The target was a DUF4303 domain-containing protein from the Terrabacteria group.

Target sequence: MNSLKKYVFESIKSEILSWNSDVIKDIYVISLYISNSEDDPRRPMITLGYNNMEQYESALEDASDNAEAKWNFAFWLQNEELIIGDDWGENLEDGERISQWIKENNLYYSDEEEDEDFDKALKLGDEITSRFVELCVEVVKKLHEEGVIEKKFGKALPLIIHELEYYDLIAEQNKRANPKEIIKEFADWILKM

Starting binder: MSLEELARAAFEEYLEDHPDPTRAEMFAFAYDFLDEHSGDFSLLMDFHKAFLRLRRRYRRRNR

Backbone model:
């Protein structure tokens, strides 16, 4: 737990701080896109990216309304500034870090166990994803609390922790991760849609 | 049998005729199943996630 959380925190912090000052002026949201290699919850990854006002304005023609253009990942840049995780087998070292964390939490299951008891494997996989999201919540909280975001951007920005499909709990997890004033517009839009 | 177990059995049968469904097709299947069997869509995302796991297992077994 502590080892993976520290690794994720330091990696994201280092990446954000590396961004060029000309690029960041226009950024209004940072994306922590959570996905699973081969739809396998034992192989989660974080893709760090952002959206900016230029892309938002470009998306207004295609989105159903302004809020969708602003907050729906489908209309964002979907840039891949950093990938943490095994990345479909491209980063075996990260894959091992995550696998070890899963085992340390007693959440690992084998393909054979999945074949023998799918319901149990489904529950373990759901728990892996839930705990991985909570690790990201703690990382985003820490980034705000240590002033990393405010130092880099001159103000707080929302860091949105999300999967491809937006579900009801996305509002609550991001309210826990971000300052309330910064996340309110996103959270209100999620609960409305 | 629970509603979840019935949905998974129905989706496994669907996979025999539709071995490579897209995410959108699996979402539609989950929606149609809930519409037919309960009219309560609170489980829609749970079913969609389970079907992603079933598709992965199906691919692994039939690789």
């Amino acid at each position: 737990m502590n080892s993976l959380k520290k690794y994720v925190f330091e990696s994201i912090k280092s990446e954000i701080l590396s961004w060029n000052s000309d690029v960041i002026k226009d950024i209004y949201v940072i994306s922590l896109y959570i996905s699973n290699s081969e739809d396998d919850p034992r192989r989660p990854m974080i893709t760090l990216g952002y959206n900016n006002m230029e892309q938002y304005e470009s998306a207004l023609e295609d989105a159903s309304d302004n809020a969708e253009a602003k907050w729906n990942f489908a209309f964002w840049l979907q840039n891949e500034e950093l990938i943490i995780g095994d990345d479909w087998g491209e980063n075996l070292e990260d894959g091992e870090r995550i696998s070890q964390w899963i085992k340390e939490n007693n959440l690992y299951y084998s393909d054979e166990e999945e074949d023998e008891d799918f319901d149990k494997a489904l529950k373990l996989g759901d728990e892996i994803t839930s705990r991985f999201v909570e690790l990201c919540v703690e990382v985003v909280k820490k980034l705000h609390e240590e002033g990393v975001i405010e130092k880099k951007f001159g103000k707080a920005l929302p860091l949105i922790i999300h999967e491809l499909e937006y579900y009801d709990l996305i509002a609550e997890q991001n309210k826990r991760a971000n300052p309330k004033e910064i996340i309110k517009e996103f959270a209100d839009w999620i609960l409305k849609m | 049998m629970s509603l979840e177990e019935l949905a998974r059995a129905a989706f496994e049968e669907y996979l025999e005729d539709h071995p490579d469904p897209t995410r959108a097709e699996m979402f539609a299947f989950a929606y149609d199943f809930l519409d037919e069997h309960s009219g309560d869509f609170s489980l829609l995302m749970d079913f969609h996630k389970a079907f992603l796991r079933l598709r992965r297992r199906y691919r692994r077994r039939n690789r």

Every structure and outcome here was computed, so "better" and "worse" refer to predictions, not measurements.

## Candidate 1: Arg60

We began with R60D, which was predicted to bind far worse than the starting design, our first baseline. Arg60, on the binder's third helix, had formed salt bridges with the target's Asp111, Glu114 and Asp115. Aspartate probably turned that attraction into repulsion, and no reliable pose emerged.

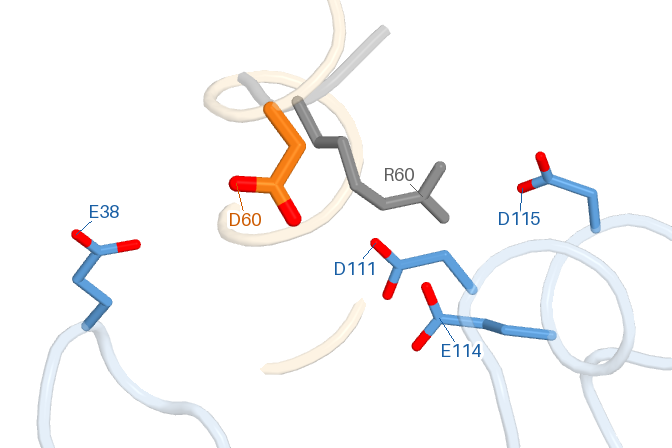
R60D overlaid on the earlier pose near target Asp111, Glu114 and Asp115, with the old side chain gray, the new orange and target residues blue. The close-ups each come from a single predicted structure, whose polar contacts are dashed; the text goes by what most predictions agree on, which may be fewer bonds.

## Candidate 2: Lys49

K49R was predicted to bind better and became the baseline. Both side chains paired with the target's Glu163, though arginine's broader charged group may have fitted better. Elsewhere, binder Phe27 gained packing against target Glu165 and binder His48 a hydrogen bond to target Tyr167, while binder Arg23 left target Leu164.

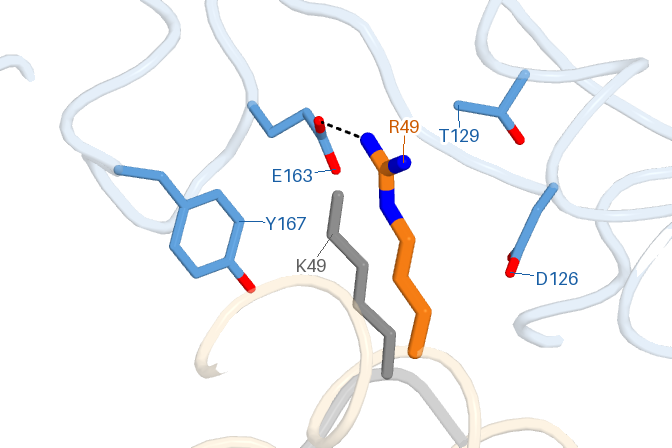
K49R with target Glu163 and Tyr167.

## Candidate 3: Arg53 and Arg60

R53K/R60L was predicted to destabilize the complex severely. Binder Arg53 had lain against the target's Pro41, Phe118, Leu122 and Gly125 and paired with Asp126. With no trustworthy pose, we could only infer a cause: lysine kept its charge, but leucine left Arg60's acidic partners uncompensated.

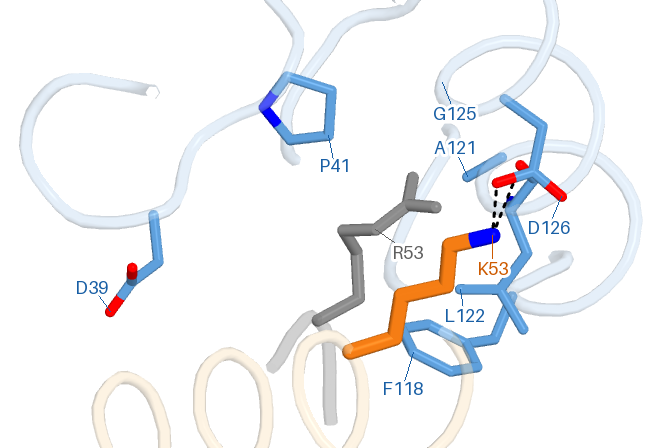
R53K with target Pro41, Phe118, Leu122 and Asp126.

## Candidate 4: Leu54 and Arg56

With L54M/R56K, predicted binding was greatly reduced. Methionine still touched the target's Phe118, as leucine had. Lysine, however, traded Arg56's salt bridges to target Asp40 and Asp111 for a pairing with Glu38, and binder His48 lost its hydrogen bond to target Tyr167. Keeping the charge had not kept the partners, although either substitution could have been responsible.

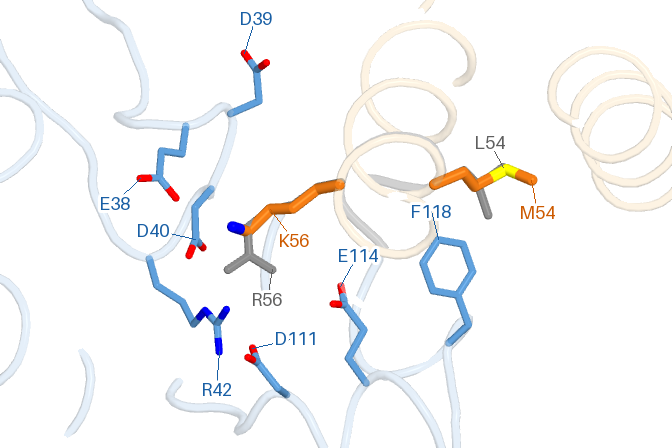
L54M/R56K with target Glu38, Asp40, Asp111 and Phe118.

## Candidate 5: Phe27, Ala50 and Lys or Arg at 61

F27R/A50M/R61K was predicted to bind more tightly, and all three were carried forward. On the binder's second helix, Arg27 only grazed the target's Glu165 and Tyr167, where phenylalanine had packed. Met50 offered target Leu122 more hydrophobic surface than alanine, and Lys61 kept the salt bridge to target Asp115 while also packing against it. We could not apportion the credit.

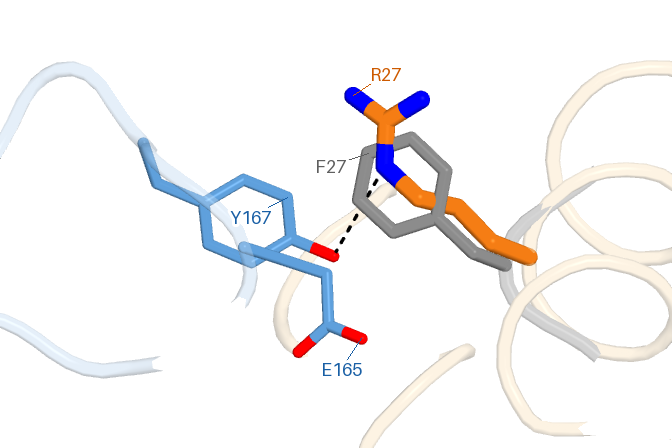
F27R with target Glu165 and Tyr167.

## Candidate 6: Arg8 and Arg53

Predicted binding was improved by R8K/R53A, which became the baseline. Lys8, on the first helix, stayed against the target's Phe118 but lost the salt bridge to Asp119. Ala53 also kept Phe118, giving up target Pro41, Leu122 and Asp126. Those losses did not explain the gain, but they suggested that Arg53's extensive contacts were dispensable.

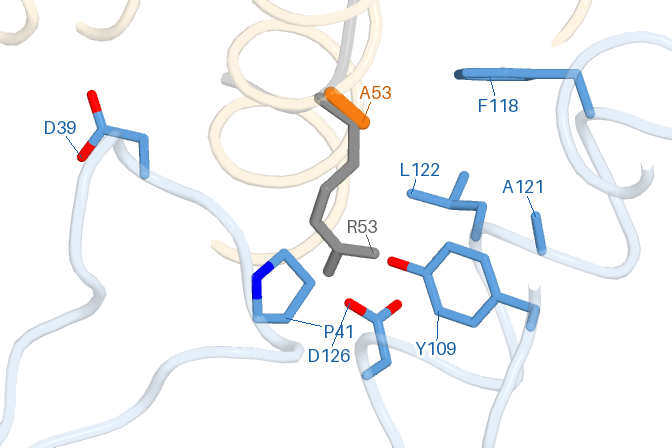
R53A with target Pro41, Phe118, Leu122 and Asp126.

## Candidate 7: Met50 and Arg55

M50Y/R55Y was predicted to bind worse. Tyr50 reached the target's Phe118 as well as Leu122, but Tyr55 found no lasting partner where arginine had paired with target Asp39. Binder Lys8 also left Phe118, and binder Arg56 lost target Asp111. The added aromatic packing apparently could not offset these losses.

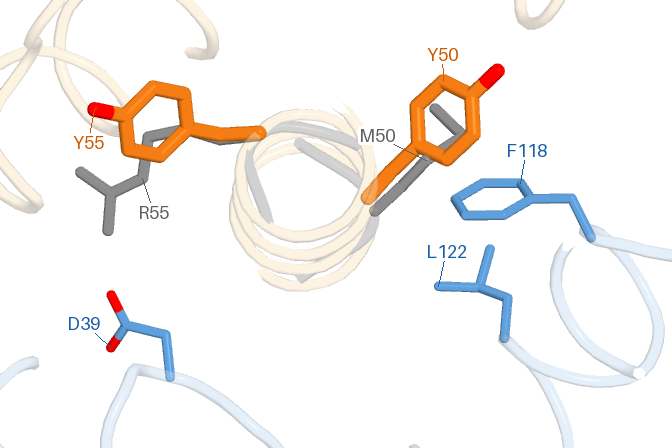
M50Y/R55Y with target Asp39, Phe118 and Leu122.

## Candidate 8: Arg27, Leu44 and Ala53

R27K/L44I/A53G was predicted to bind much more weakly. Each substitution loosened a contact with the target: Lys27 with Glu165, Ile44 with Tyr167 and Gly53 with Phe118. Binder Arg56 again lost target Asp111. Glycine and isoleucine also favor helices less than the residues they replaced, which may have contributed.

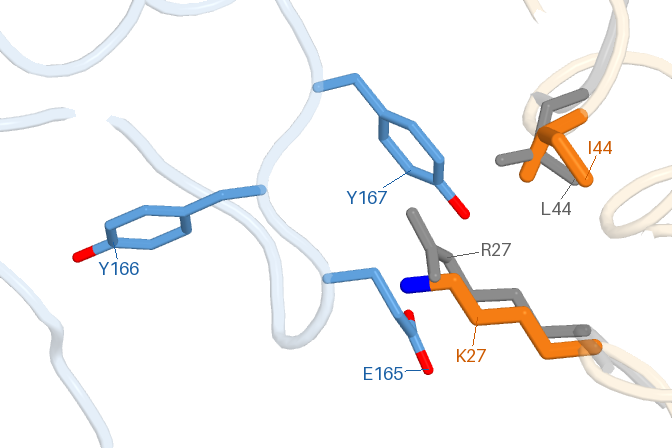
R27K/L44I with target Glu165 and Tyr167.

## Candidate 9: Lys8, His48 and Arg57

For K8I/H48N/R57M, predicted binding was sharply reduced, and no dependable pose remained. Binder Lys8 and Arg57 had rested on the target's Phe118, while His48 had packed against target Glu165 and hydrogen-bonded to Tyr167. Removing positive charge near an acidic surface could have hurt, as could losing the histidine ring.

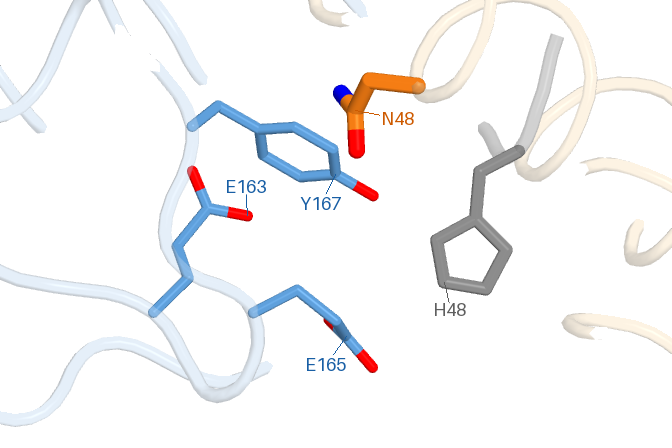
H48N overlaid on the earlier pose near target Glu165 and Tyr167.

## Candidate 10: Leu52

L52N alone was predicted to destabilize the complex greatly. Asparagine still touched the target's Asp39, as leucine had, but the surroundings shifted. Binder Arg23 and His48 lost target Glu165, which paired with binder Arg27 instead, and binder Met45 left target Leu169. Leucine's hydrophobic bulk may have held this region in place.

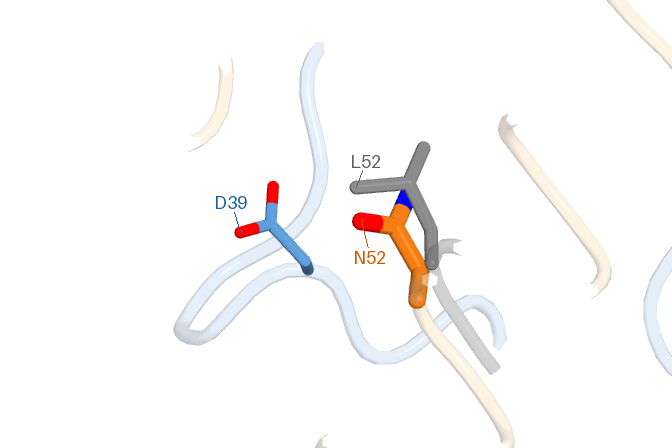
L52N with target Asp39.

## Candidate 11: Arg56 and Arg57

R56K/R57N was predicted to bind far worse. Binder Arg56 had packed on the target's Asp40 and paired with Asp111 and Glu114, while Arg57 had covered Phe118. No credible pose was found, but lysine may have spanned those acids poorly, and asparagine may have been too short for the ring.

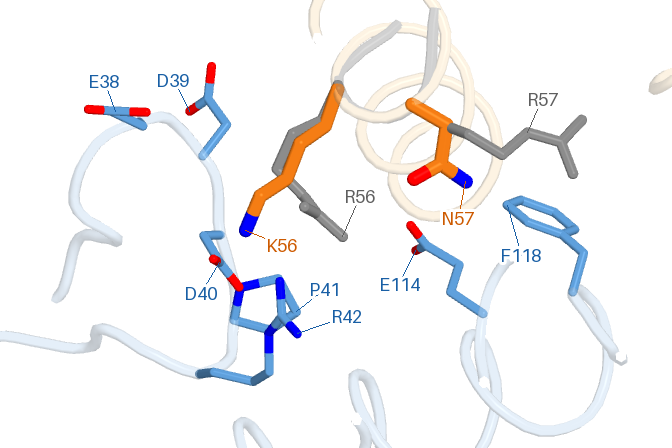
R56K/R57N overlaid on the earlier pose near target Asp40, Glu114 and Phe118.

## Candidate 12: Arg27 and Arg56

R27E/R56Y was predicted to bind more weakly. Glu27 put a negative charge beside the target's Glu165, where arginine had packed. Tyr56 hydrogen-bonded to target Asp40 and Arg42, relieving the like-charge encounter with Arg42, but surrendered the salt bridges to Asp111 and Glu114. Both substitutions plausibly worsened the overall charge match.

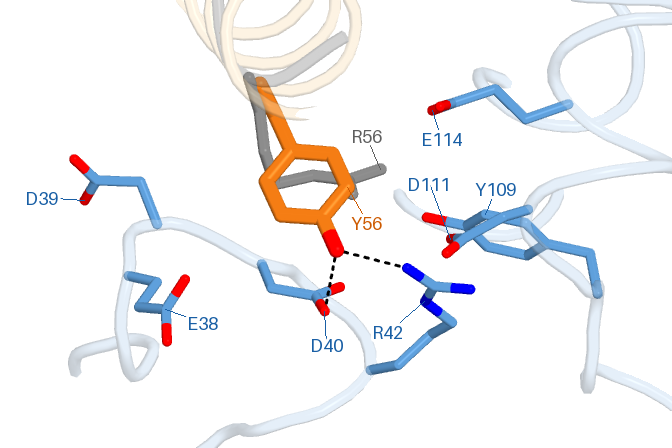
R56Y with target Asp40, Arg42, Asp111 and Glu114.

## Candidate 13: Leu54 and Lys61

With L54S/K61R, predicted binding was reduced. Arg61 preserved lysine's salt bridge to the target's Asp115, and binder Lys8 gained one to target Asp119. Small, polar Ser54, though, scarcely reached target Phe118. Losing leucine's packing was the likelier cause, although it was not tested alone.

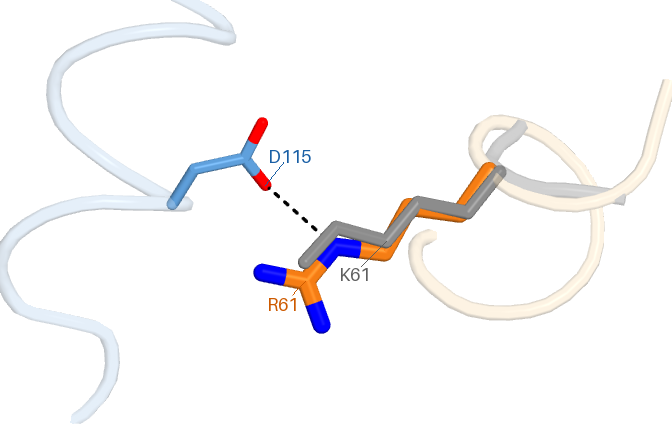
K61R with target Asp115.

## Candidate 14: Arg49, Arg56 and Arg57

R49Y/R56L/R57F was predicted to bind far more weakly and could not be placed reliably. The binder's arginines had paired with target Glu163 from position 49 and with Asp111 and Glu114 from 56, and had packed on Phe118 from 57. Phenylalanine might have suited Phe118, but stripping so much positive charge probably outweighed any benefit.

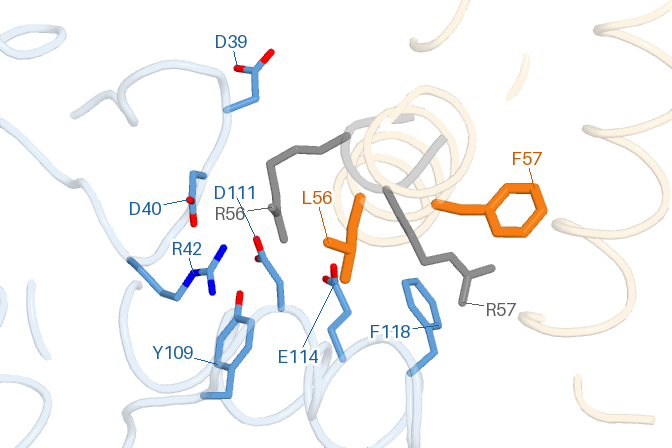
R56L/R57F overlaid on the earlier pose near target Asp111, Glu114 and Phe118.

## Candidate 15: Ala53

A53L left predicted binding essentially unchanged, so the baseline kept alanine. Leucine extended the packing from the target's Phe118 to Pro41 and Leu122. There was evidently room for a larger side chain, but filling it brought no clear reward.

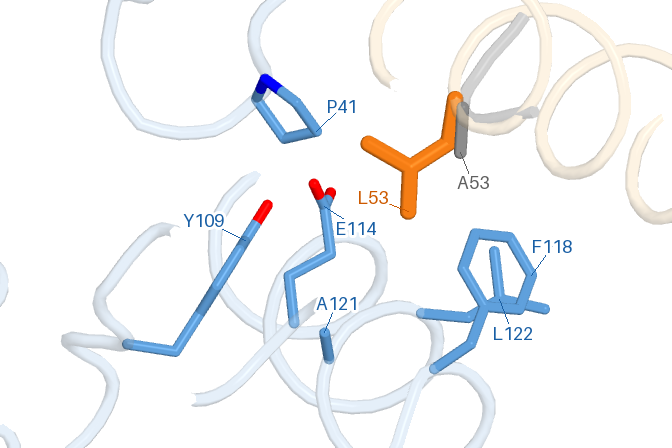
A53L with target Pro41, Phe118 and Leu122.

## Candidate 16: Leu52

L52K was predicted to bind much worse. Lysine kept leucine's contact with the target's Asp39 and added a salt bridge to Glu165, so the contacts did not explain the result. Together with L52N, it suggested that this position needed hydrophobic character, even beside acidic residues.

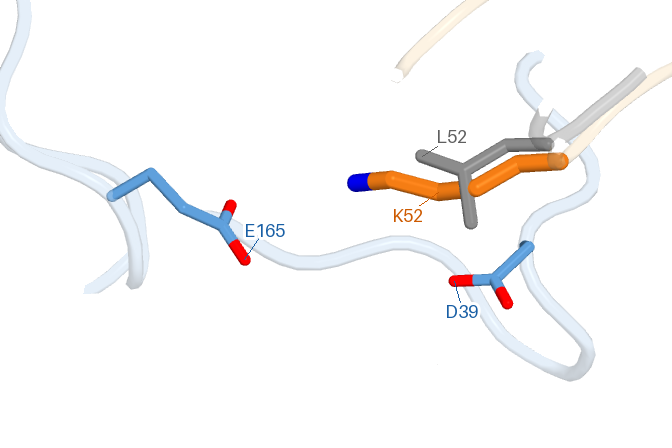
L52K with target Asp39 and Glu165.

## Candidate 17: Arg23 and Leu44

R23K/L44I was predicted to destabilize the complex substantially. Binder Arg23 had linked the target's Asp39 and Glu165; lysine held only Asp39, and Glu165 paired with binder Arg27. Ile44 still packed on target Tyr167, but binder His48 lost both its partners and binder Met45 left target Leu169. Either substitution could have unsettled this region.

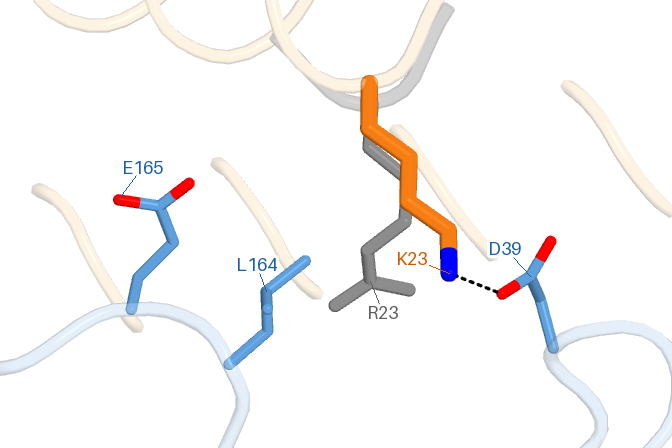
R23K with target Asp39 and Glu165.

## What the predictions favored

The best design was candidate 6, carrying R8K/F27R/K49R/A50M/R53A/R61K. It had a confidently modelled interface and was predicted to bind far better than the start.

Final binder: MSLEELAKAAFEEYLEDHPDPTRAEMRAFAYDFLDEHSGDFSLLMDFHRMFLALRRRYRRKNR

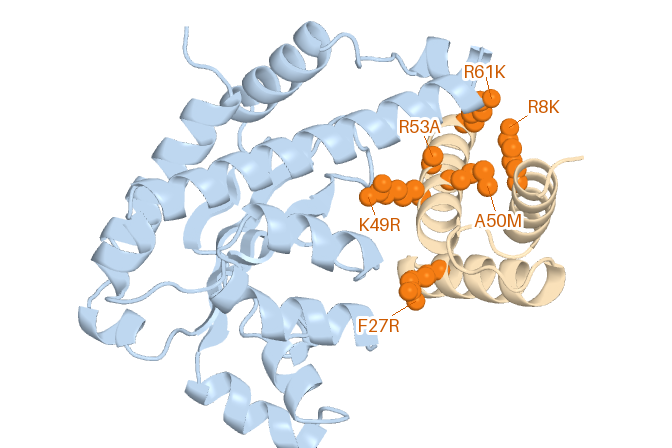
The final complex, with the target pale blue, the binder pale orange and side chains differing from the start as orange spheres.

The predictions favored a positively charged face, built mostly on the binder's third helix. Arg56 and Arg60 served the target's Asp111 and Glu114, with Arg60 and Lys61 meeting Asp115. Binder Arg49 paired with target Glu163, Arg55 with Asp39, and Arg23 linked Asp39 to Glu165. The evidence was cleanest at positions 49 and 60, which were changed alone.

They also favored packing between those charges. Binder Leu54, Lys8 and Arg57 surrounded the target's Phe118, joined by either alanine or leucine at 53, while Met50 covered target Leu122. Binder Leu44, Met45 and His48 gathered around target Tyr167, and Leu52 sat against target Asp39.

What they disfavored was an acid at binder position 60 and polar or charged replacements for Leu52. Less certainly, because other substitutions came along, they argued against an acid at 27, lysine or neutral residues at 56, lysine at 23, isoleucine at 44, and shrinking the side chains against the target's Phe118 to glycine or serine.